User: How can a small protein grip a surface where exposed strands and a proline-rich loop mix oily side chains with charges? Covering carbon is favorable, but stripping water from polar groups has a cost. My target is a DUF35 domain-containing protein from Oscillospiraceae, and the design is a 64-residue minibinder.

Target sequence: MESKKRVAVGEGLLTGPLEQFEEVRLVGTRCHDCGEVMFGTYHSCANCASEEVEQIPLSREGTLWSYTIINHCPPEPYKGPKNPFIPFGEGLVEVPEGVRVVSILDCPLEEIKIGMKLELEPYVLYENEAGEEVVAWKFKAK

Starting binder: GLVFEYRLYASDVDYDDDEEVKRLGRELLRELFEILGIDLDADDFEVVYEVDDDGYIEFYFYAR

A model of the two together, with the target as the first chain:
């Protein structure tokens, strides 16, 4: 039997191979002209419009810059718990490269604090209709 | 419609600019949908927000 194929939840957001979670990184785009770093894959800089950009792997470690608690179930096709819905944290995680990334927080709600140290945690979000495992990410408390 | 509540510390956002704040909220919703694998268009949601007593922005999203 062949193992299931994996795909990223969003194109250009994760490095491969997705089968080795310890090697997976978020993708950033760095502008060589102004130094801006963007989360994801871009062909030009959103700050200065330069096309002198380079995709880079972002640090697996970051710090919590801001967060919210999602207290209402997201619309279908939400893949998480629904009966009952379990509230969860979502935050902007600042990585050393100088960009903030939106992420689910794998942390008890009462322990979430701005400034806390976090580590990237890729995971299988769901299996799609083609039988592929769709990979997303969280940041977990260190 | 469906209501989502966000509470975001927004010290680097000019919350006197209503359209900038709503744009931020919609971008956050779009990113949330992406990381949750929700194949909906965030632009189809109405954005409402309040700045709470602690200076955080609370976003509310309603499906149109």
């Amino acid at each position: 039997m062949e193992s299931k194929k994996r795909v990223a939840v969003g194109e250009g957001l994760l490095t491969g191979p997705l089968e080795q979670f310890e090697e997976v990184r978020l993708v950033g785009t760095r502008c060589h002209d102004c130094g801006e770093v963007m989360f994801g894959t871009y062909h030009s800089c959103a700050n200065c419009a330069s096309e002198e950009v380079e995709q880079i792997p972002l640090s697996r470690e970051g710090t919590l810059w801001s967060y919210t608690i999602i207290n209402h179930c997201p619309p279908e096709p939400y893949k998480g718990p629904k009966n009952p819905f379990i509230p969860f944290g979502e935050g902007l995680v600042e990585v050393p490269e100088g960009v903030r990334v939106v992420s689910i927080l794998d942390c008890p709600l009462e322990e979430i604090k701005i400034g806390m140290k976090l580590e990237l945690e890729p995971y299988v979000l769901y299996e799609n209709e083609a039988g592929e495992e769709v990979v997303a990410w969280k940041f977990k408390a260190k | 419609g469906l209501v989502f509540e966000y509470r975001l510390y927004a010290s680097d956002v000019d919350y006197d600019d209503d359209e900038e704040v709503k744009r931020l909220g919609r971008e956050l919703l779009r990113e949330l949908f992406e990381i949750l694998g929700i194949d909906l268009d965030a632009d189809d949601f109405e954005v409402v927000y309040e700045v709470d007593d602690d200076g955080y922005i609370e976003f509310y999203f309603y499906a149109r």

Model: All structures and outcomes here are computed, with binding judged by a model's interface score rather than by experiment. Substitutions are always in the binder, and each mutant is compared with the template, the best design so far.

User: What happens with F to M at position 4 and L to V at position 36?

Model: The modelled interface deteriorates sharply. In the template, F4 on the first strand rests against target P74 and P75, while helix residue L36 meets target P74, Y78, F88 and I104. Valine may be too short for that hydrophobic patch, but the mutant cannot be placed reliably, and either substitution could be responsible.

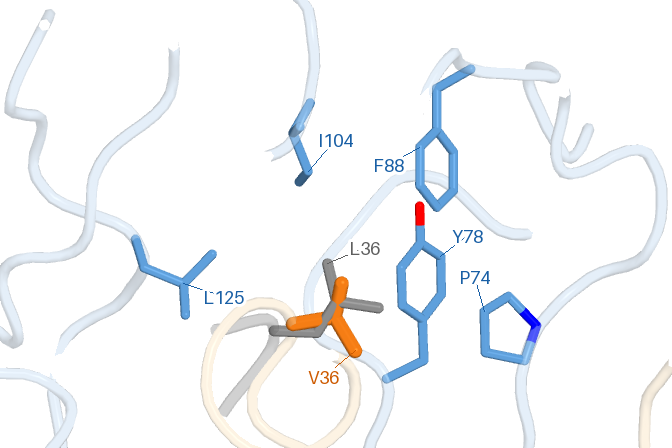
L to V at position 36, with the old side chain gray, the new one orange, and target P74, Y78, F88 and I104 blue. Here and below, any dashes link polar atoms that lie close in one sampled model; the text counts only contacts that most of the models share.

User: And Y to N at position 9 with S to Y at position 11?

Model: The score is essentially unchanged, so the template stays. Position 9 only grazes the target either way. Y11 lies against target W65, which serine hardly reaches, and hydrogen-bonds to target R100, yet these added contacts bring the pair no net benefit.

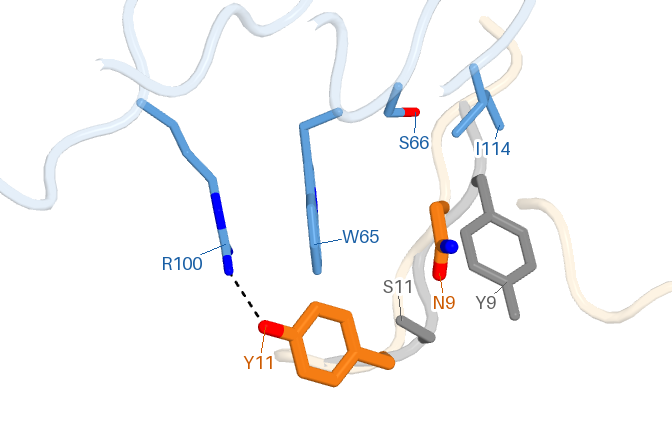
Y to N at position 9 and S to Y at position 11, near target W65, S66 and R100.

User: What about L to Q at position 8?

Model: It scores level with the template and is not kept. L8, on the first strand, only brushes target S66 and L92, and glutamine finds no lasting partner. Leucine probably contributes little to lose.

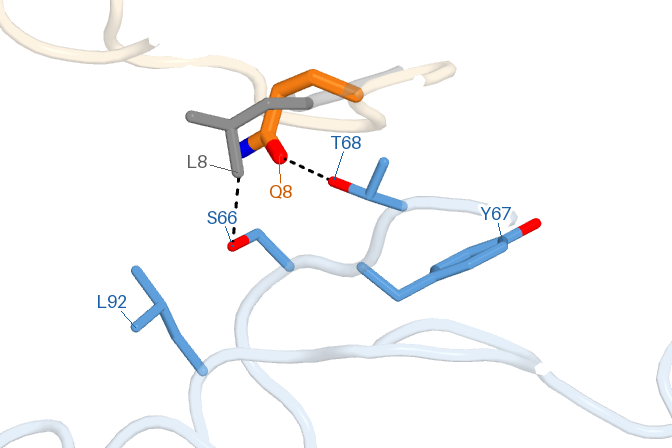
L to Q at position 8, beside target S66, Y67, T68 and L92.

User: How about Y to S at position 6 and L to I at position 40?

Model: Predicted binding holds steady, and the template stands. Y6 contacts target T68 and E90; serine gives up E90 but hydrogen-bonds to T68, perhaps an even trade. At loop position 40, either isomer touches target P75.

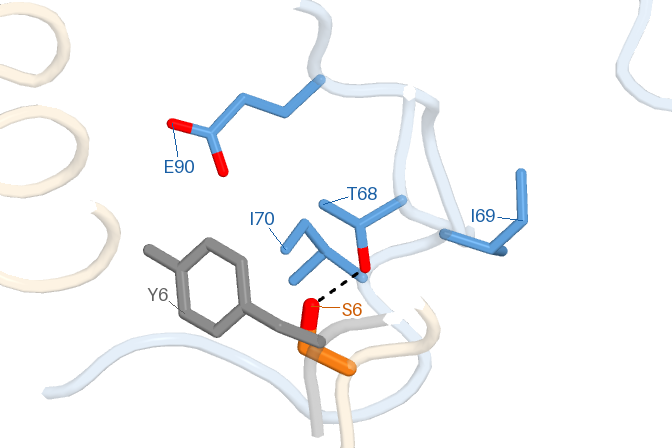
Y to S at position 6, with target T68, I70 and E90.

User: What of Y to H at position 6 with L to V at position 36?

Model: This is a large predicted loss. With no dependable pose, the fate of the Y6 and L36 contacts is unknown. Both mutants carrying V36 fare badly, which casts suspicion on the shorter, less helix-friendly valine without isolating it.

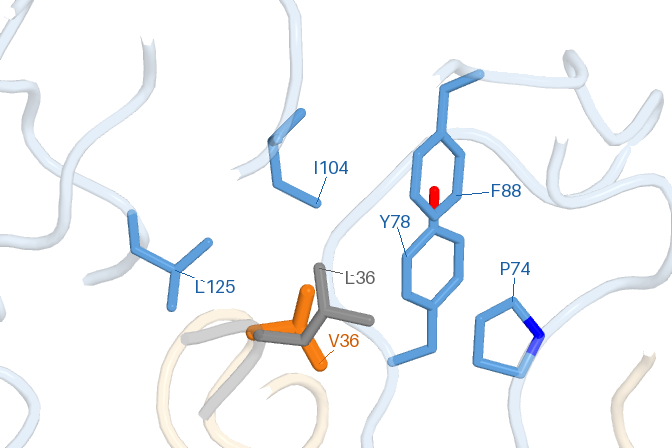
L to V at position 36, overlaid on the template's pose near target P74, Y78, F88 and I104.

User: And L to I at position 28 with F to Q at position 33?

Model: The mutant scores far below the template. Originally, L28 skims target L92 and V102, and F33 covers target P75; the new arrangement is too uncertain to read. Aromatic rings pair well with proline, so losing one may matter, as may adding a beta-branched residue to the helix.

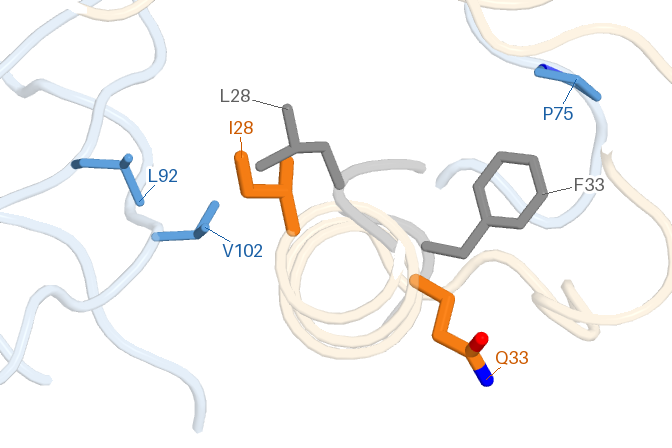
L to I at position 28 and F to Q at position 33, with target P75, L92 and V102.

User: What comes of L to F at position 32 and E to Q at position 34?

Model: The modelled interface improves, and this becomes the template. L32 contacts only target E90, whereas F32 also reaches target I70, P74 and F88. Q34 keeps target L13 but loses G10. A ring filling a hydrophobic hollow is the plausible explanation, though the two substitutions are not separated.

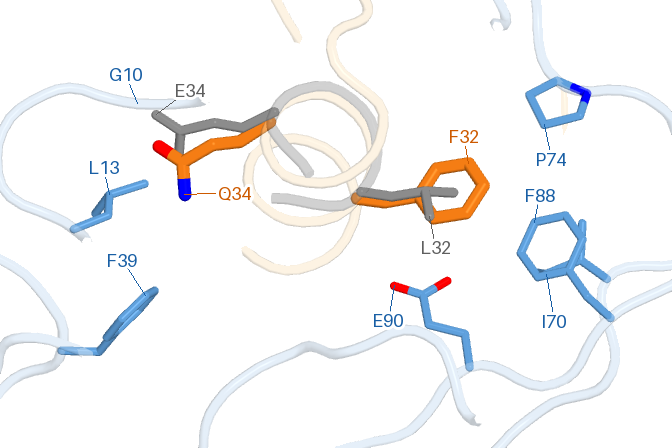
L to F at position 32 and E to Q at position 34, among target L13, I70, P74, F88 and E90.

User: What about A to I at position 10 and E to Q at position 31?

Model: It is predicted to bind better, and both substitutions carry forward. Q31 still lies against target V102 and adds a hydrogen bond to its backbone; an amide can donate such a bond, which a carboxylate cannot. I10 has no persistent contact, while binder L8 now meets target Y67 and T68, so the benefit may have several sources.

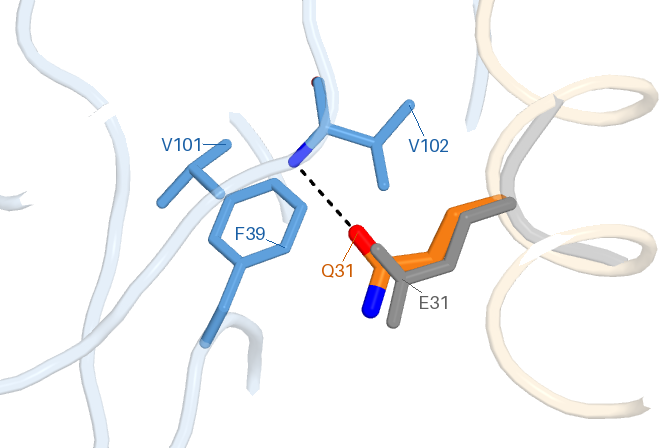
E to Q at position 31, beside target F39, V101 and V102.

User: And D to Y at position 12 with F to R at position 32?

Model: That is far inferior by the score. R32 forms a salt bridge with target E90 but abandons target I70, P74 and F88. In the binder's loop, Y12 touches target W65 and R100 but lacks the salt bridge of D12 to R100. The new ion pair apparently cannot repay the combined losses.

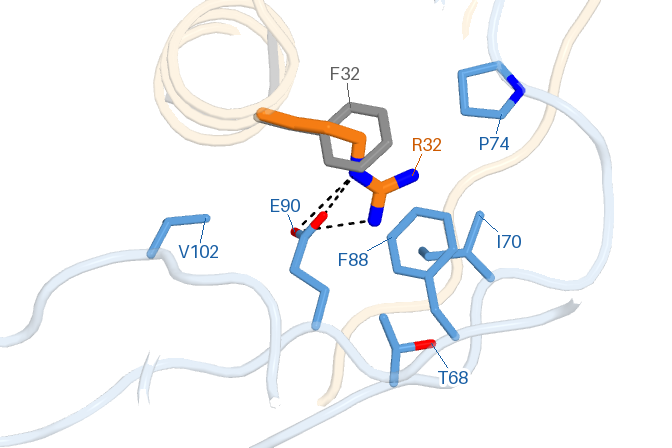
F to R at position 32, with target I70, P74, F88 and E90.

User: How do Y to I at position 9 and I to G at position 38 fare?

Model: They bring a steep predicted loss. Position 9 keeps its backbone hydrogen bond to target S66, which needs no particular side chain. I38 leans on target P77 and Y78, while glycine scarcely reaches P77. Lost hydrophobic cover and a floppier binder loop are likely contributors.

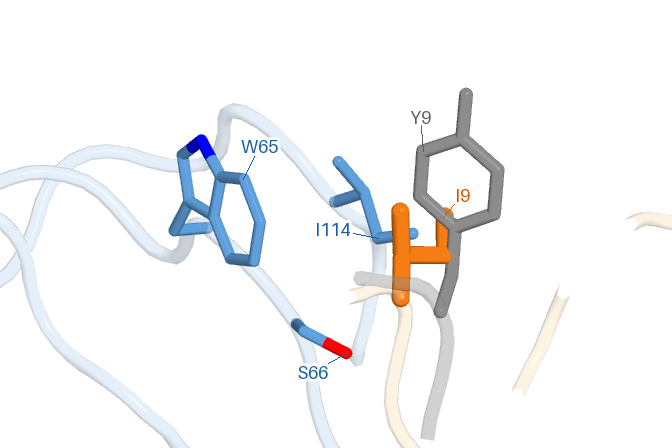
Y to I at position 9, near target W65, S66 and I114.

User: What about R to L at position 7 and Q to W at position 34?

Model: This mutant is predicted to bind worse. Position 7 retains its backbone hydrogen bond to target T68, and W34 reaches target F39 as well as L13. However, binder F4, L28 and F32 lose target I70, L92 and F88 respectively, while other contacts form. The bulky indole may shift how the binder sits.

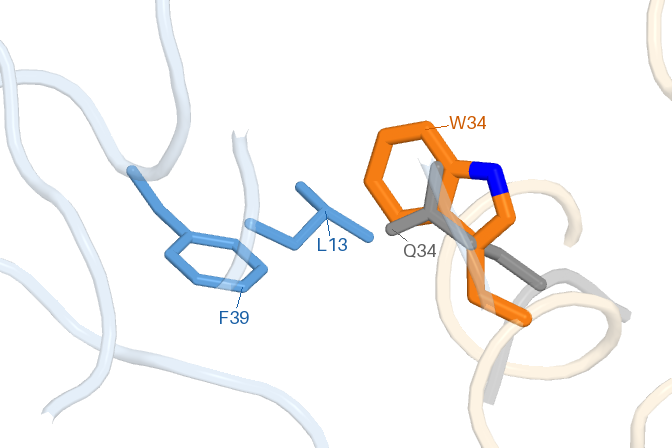
Q to W at position 34, beside target L13 and F39.

User: And Q to T at position 31 with F to Y at position 32?

Model: The modelled interface deteriorates greatly. T31 still touches target V102 but loses the hydrogen bond to its backbone. Y32 keeps target I70, P74 and E90 but loses F88. Threonine may be too short, and the tyrosine hydroxyl may fit poorly in a mostly nonpolar hollow.

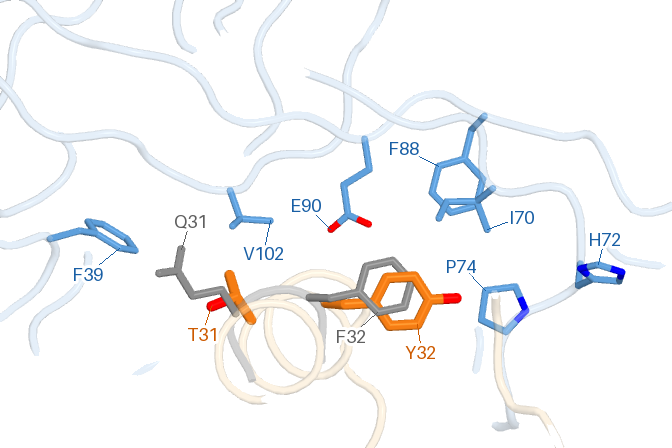
Q to T at position 31 and F to Y at position 32, with target I70, P74, F88, E90 and V102.

User: What happens with Y to E at position 6 and L to F at position 8?

Model: The pair scores above the template and replaces it. F8 extends leucine's contacts with target Y67 and T68 to S66, E90 and L92. E6 gives up tyrosine's packing and its hydrogen bond to target E90, placing like charges close together. That looks unfavorable, so the broader reach of F8 probably outweighs it.

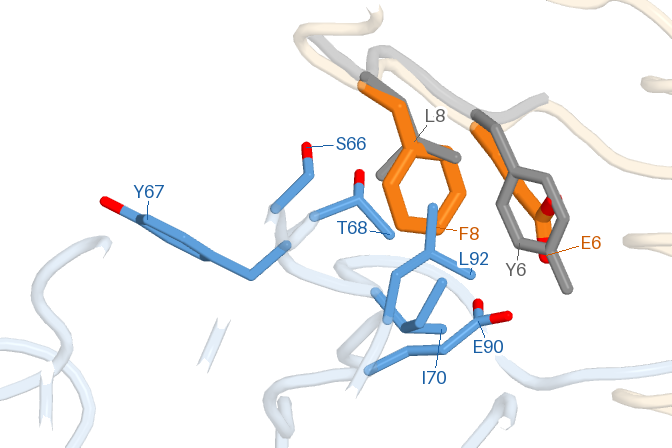
Y to E at position 6 and L to F at position 8, against target S66, Y67, T68, E90 and L92.

User: How about E to D at position 6 and I to V at position 35?

Model: There is no appreciable predicted change, and neither is adopted. D6 leaves a negative charge near target E90. V35 loses target S103 but holds I104 and W137, perhaps the more useful part of isoleucine's footprint.

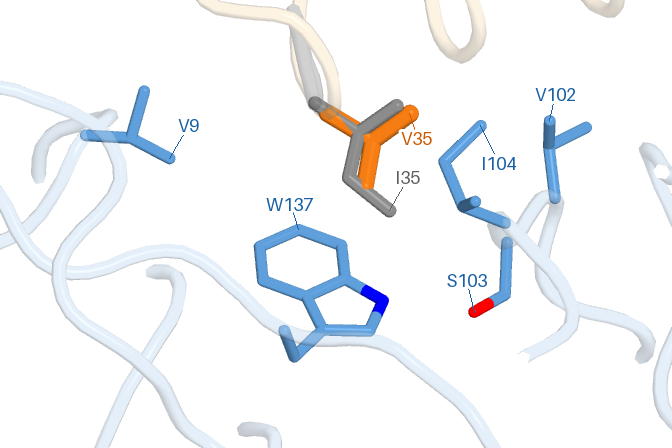
I to V at position 35, near target S103, I104 and W137.

User: And D to E at position 12 with L to F at position 36?

Model: It is predicted to bind much worse. E12 preserves the contact with target W65 and the salt bridge to R100. F36 exchanges target P74 for F88, while binder F32 loses target I70 and binder F33 loses target P75. This suggests that a ring at position 36 crowds its helix neighbors.

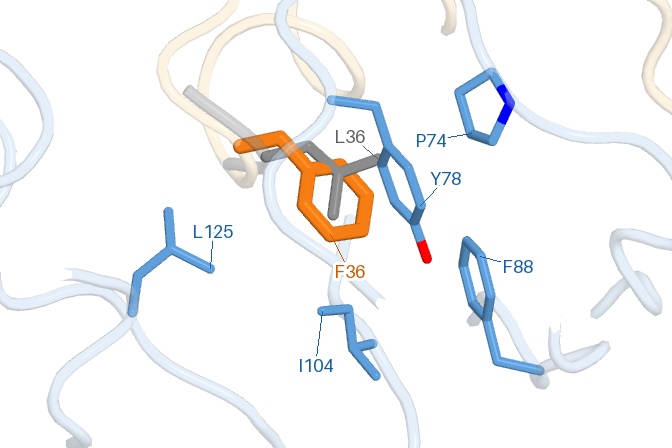
L to F at position 36, among target P74, Y78, F88 and I104.

User: What does F to L at position 4 do?

Model: It gives a predicted gain and joins the template. L4 keeps target I70 and lets go of P74, while binder E6 picks up target T68. The smaller side chain may let the strand settle, although the contacts alone do not clearly explain the gain.

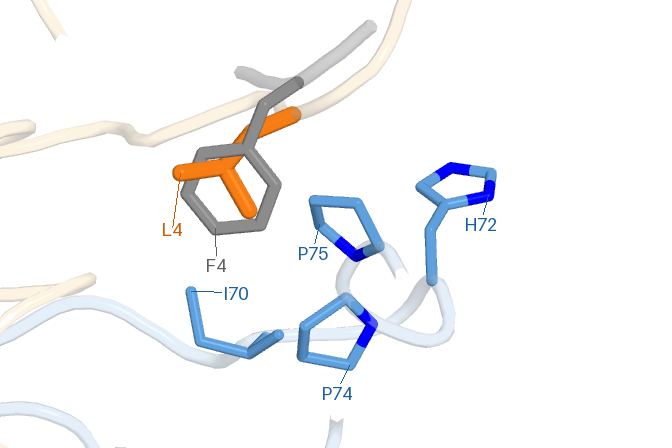
F to L at position 4, beside target I70, H72, P74 and P75.

User: And F to Y at position 33 with Q to N at position 34?

Model: The result falls far below the template by the score. Y33 still covers target P75, but the shorter N34 loses target L13 and merely brushes V9. Binder V3, L4 and D12 also lose their packing against target P75, I70 and W65 respectively, hinting at a wider shift that either substitution could cause.

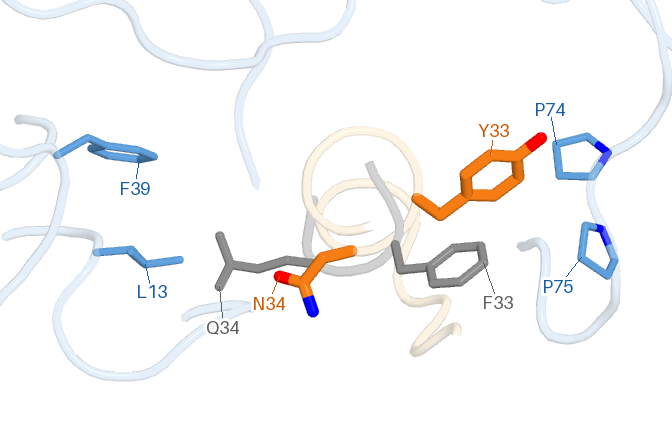
F to Y at position 33 and Q to N at position 34, with target L13, F39, P74 and P75.

User: Which design is best overall?

Model: The template carrying L4, E6, F8, I10, Q31, F32 and Q34 is far superior to the start by the score, and its interface is predicted with confidence.

Final binder: GLVLEERFYISDVDYDDDEEVKRLGRELLRQFFQILGIDLDADDFEVVYEVDDDGYIEFYFYAR

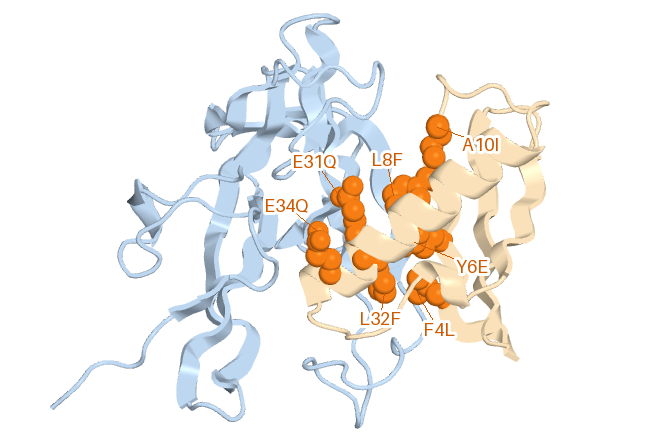
The whole final complex, with the target pale blue, the binder pale orange and side chains that differ from the start as orange spheres.

User: What does this target want from a binder, then?

Model: The predictions favor a strand and a helix that lay closely fitted hydrophobic side chains around a few polar anchors. On the binder's strand, positions 7 and 9 make backbone hydrogen bonds to target T68 and S66. Between them, an aromatic ring at 8 spreads toward target L92, and leucine at 4 meets target I70. In the following loop, an acid at 12 pairs with target R100.

On the helix, they favor an amide at 31 for the backbone of target V102, phenylalanine at 32 for target I70, P74 and F88, and phenylalanine at 33 for target P75. Glutamine at 34 reaches target L13, isoleucine or valine at 35 covers target I104 and W137, and leucine at 36 fits against target P74, Y78 and I104. Just beyond, a hydrophobic residue at 38 covers target P77 and Y78.

The predictions argue against arginine or tyrosine at 32, valine or phenylalanine at 36, glycine at 38, and the replacements tried for Q31, F33 and Q34, though each warning rests on paired substitutions. Position 6 seems more forgiving. An extra contact or salt bridge is not favored when it costs the existing hydrophobic fit.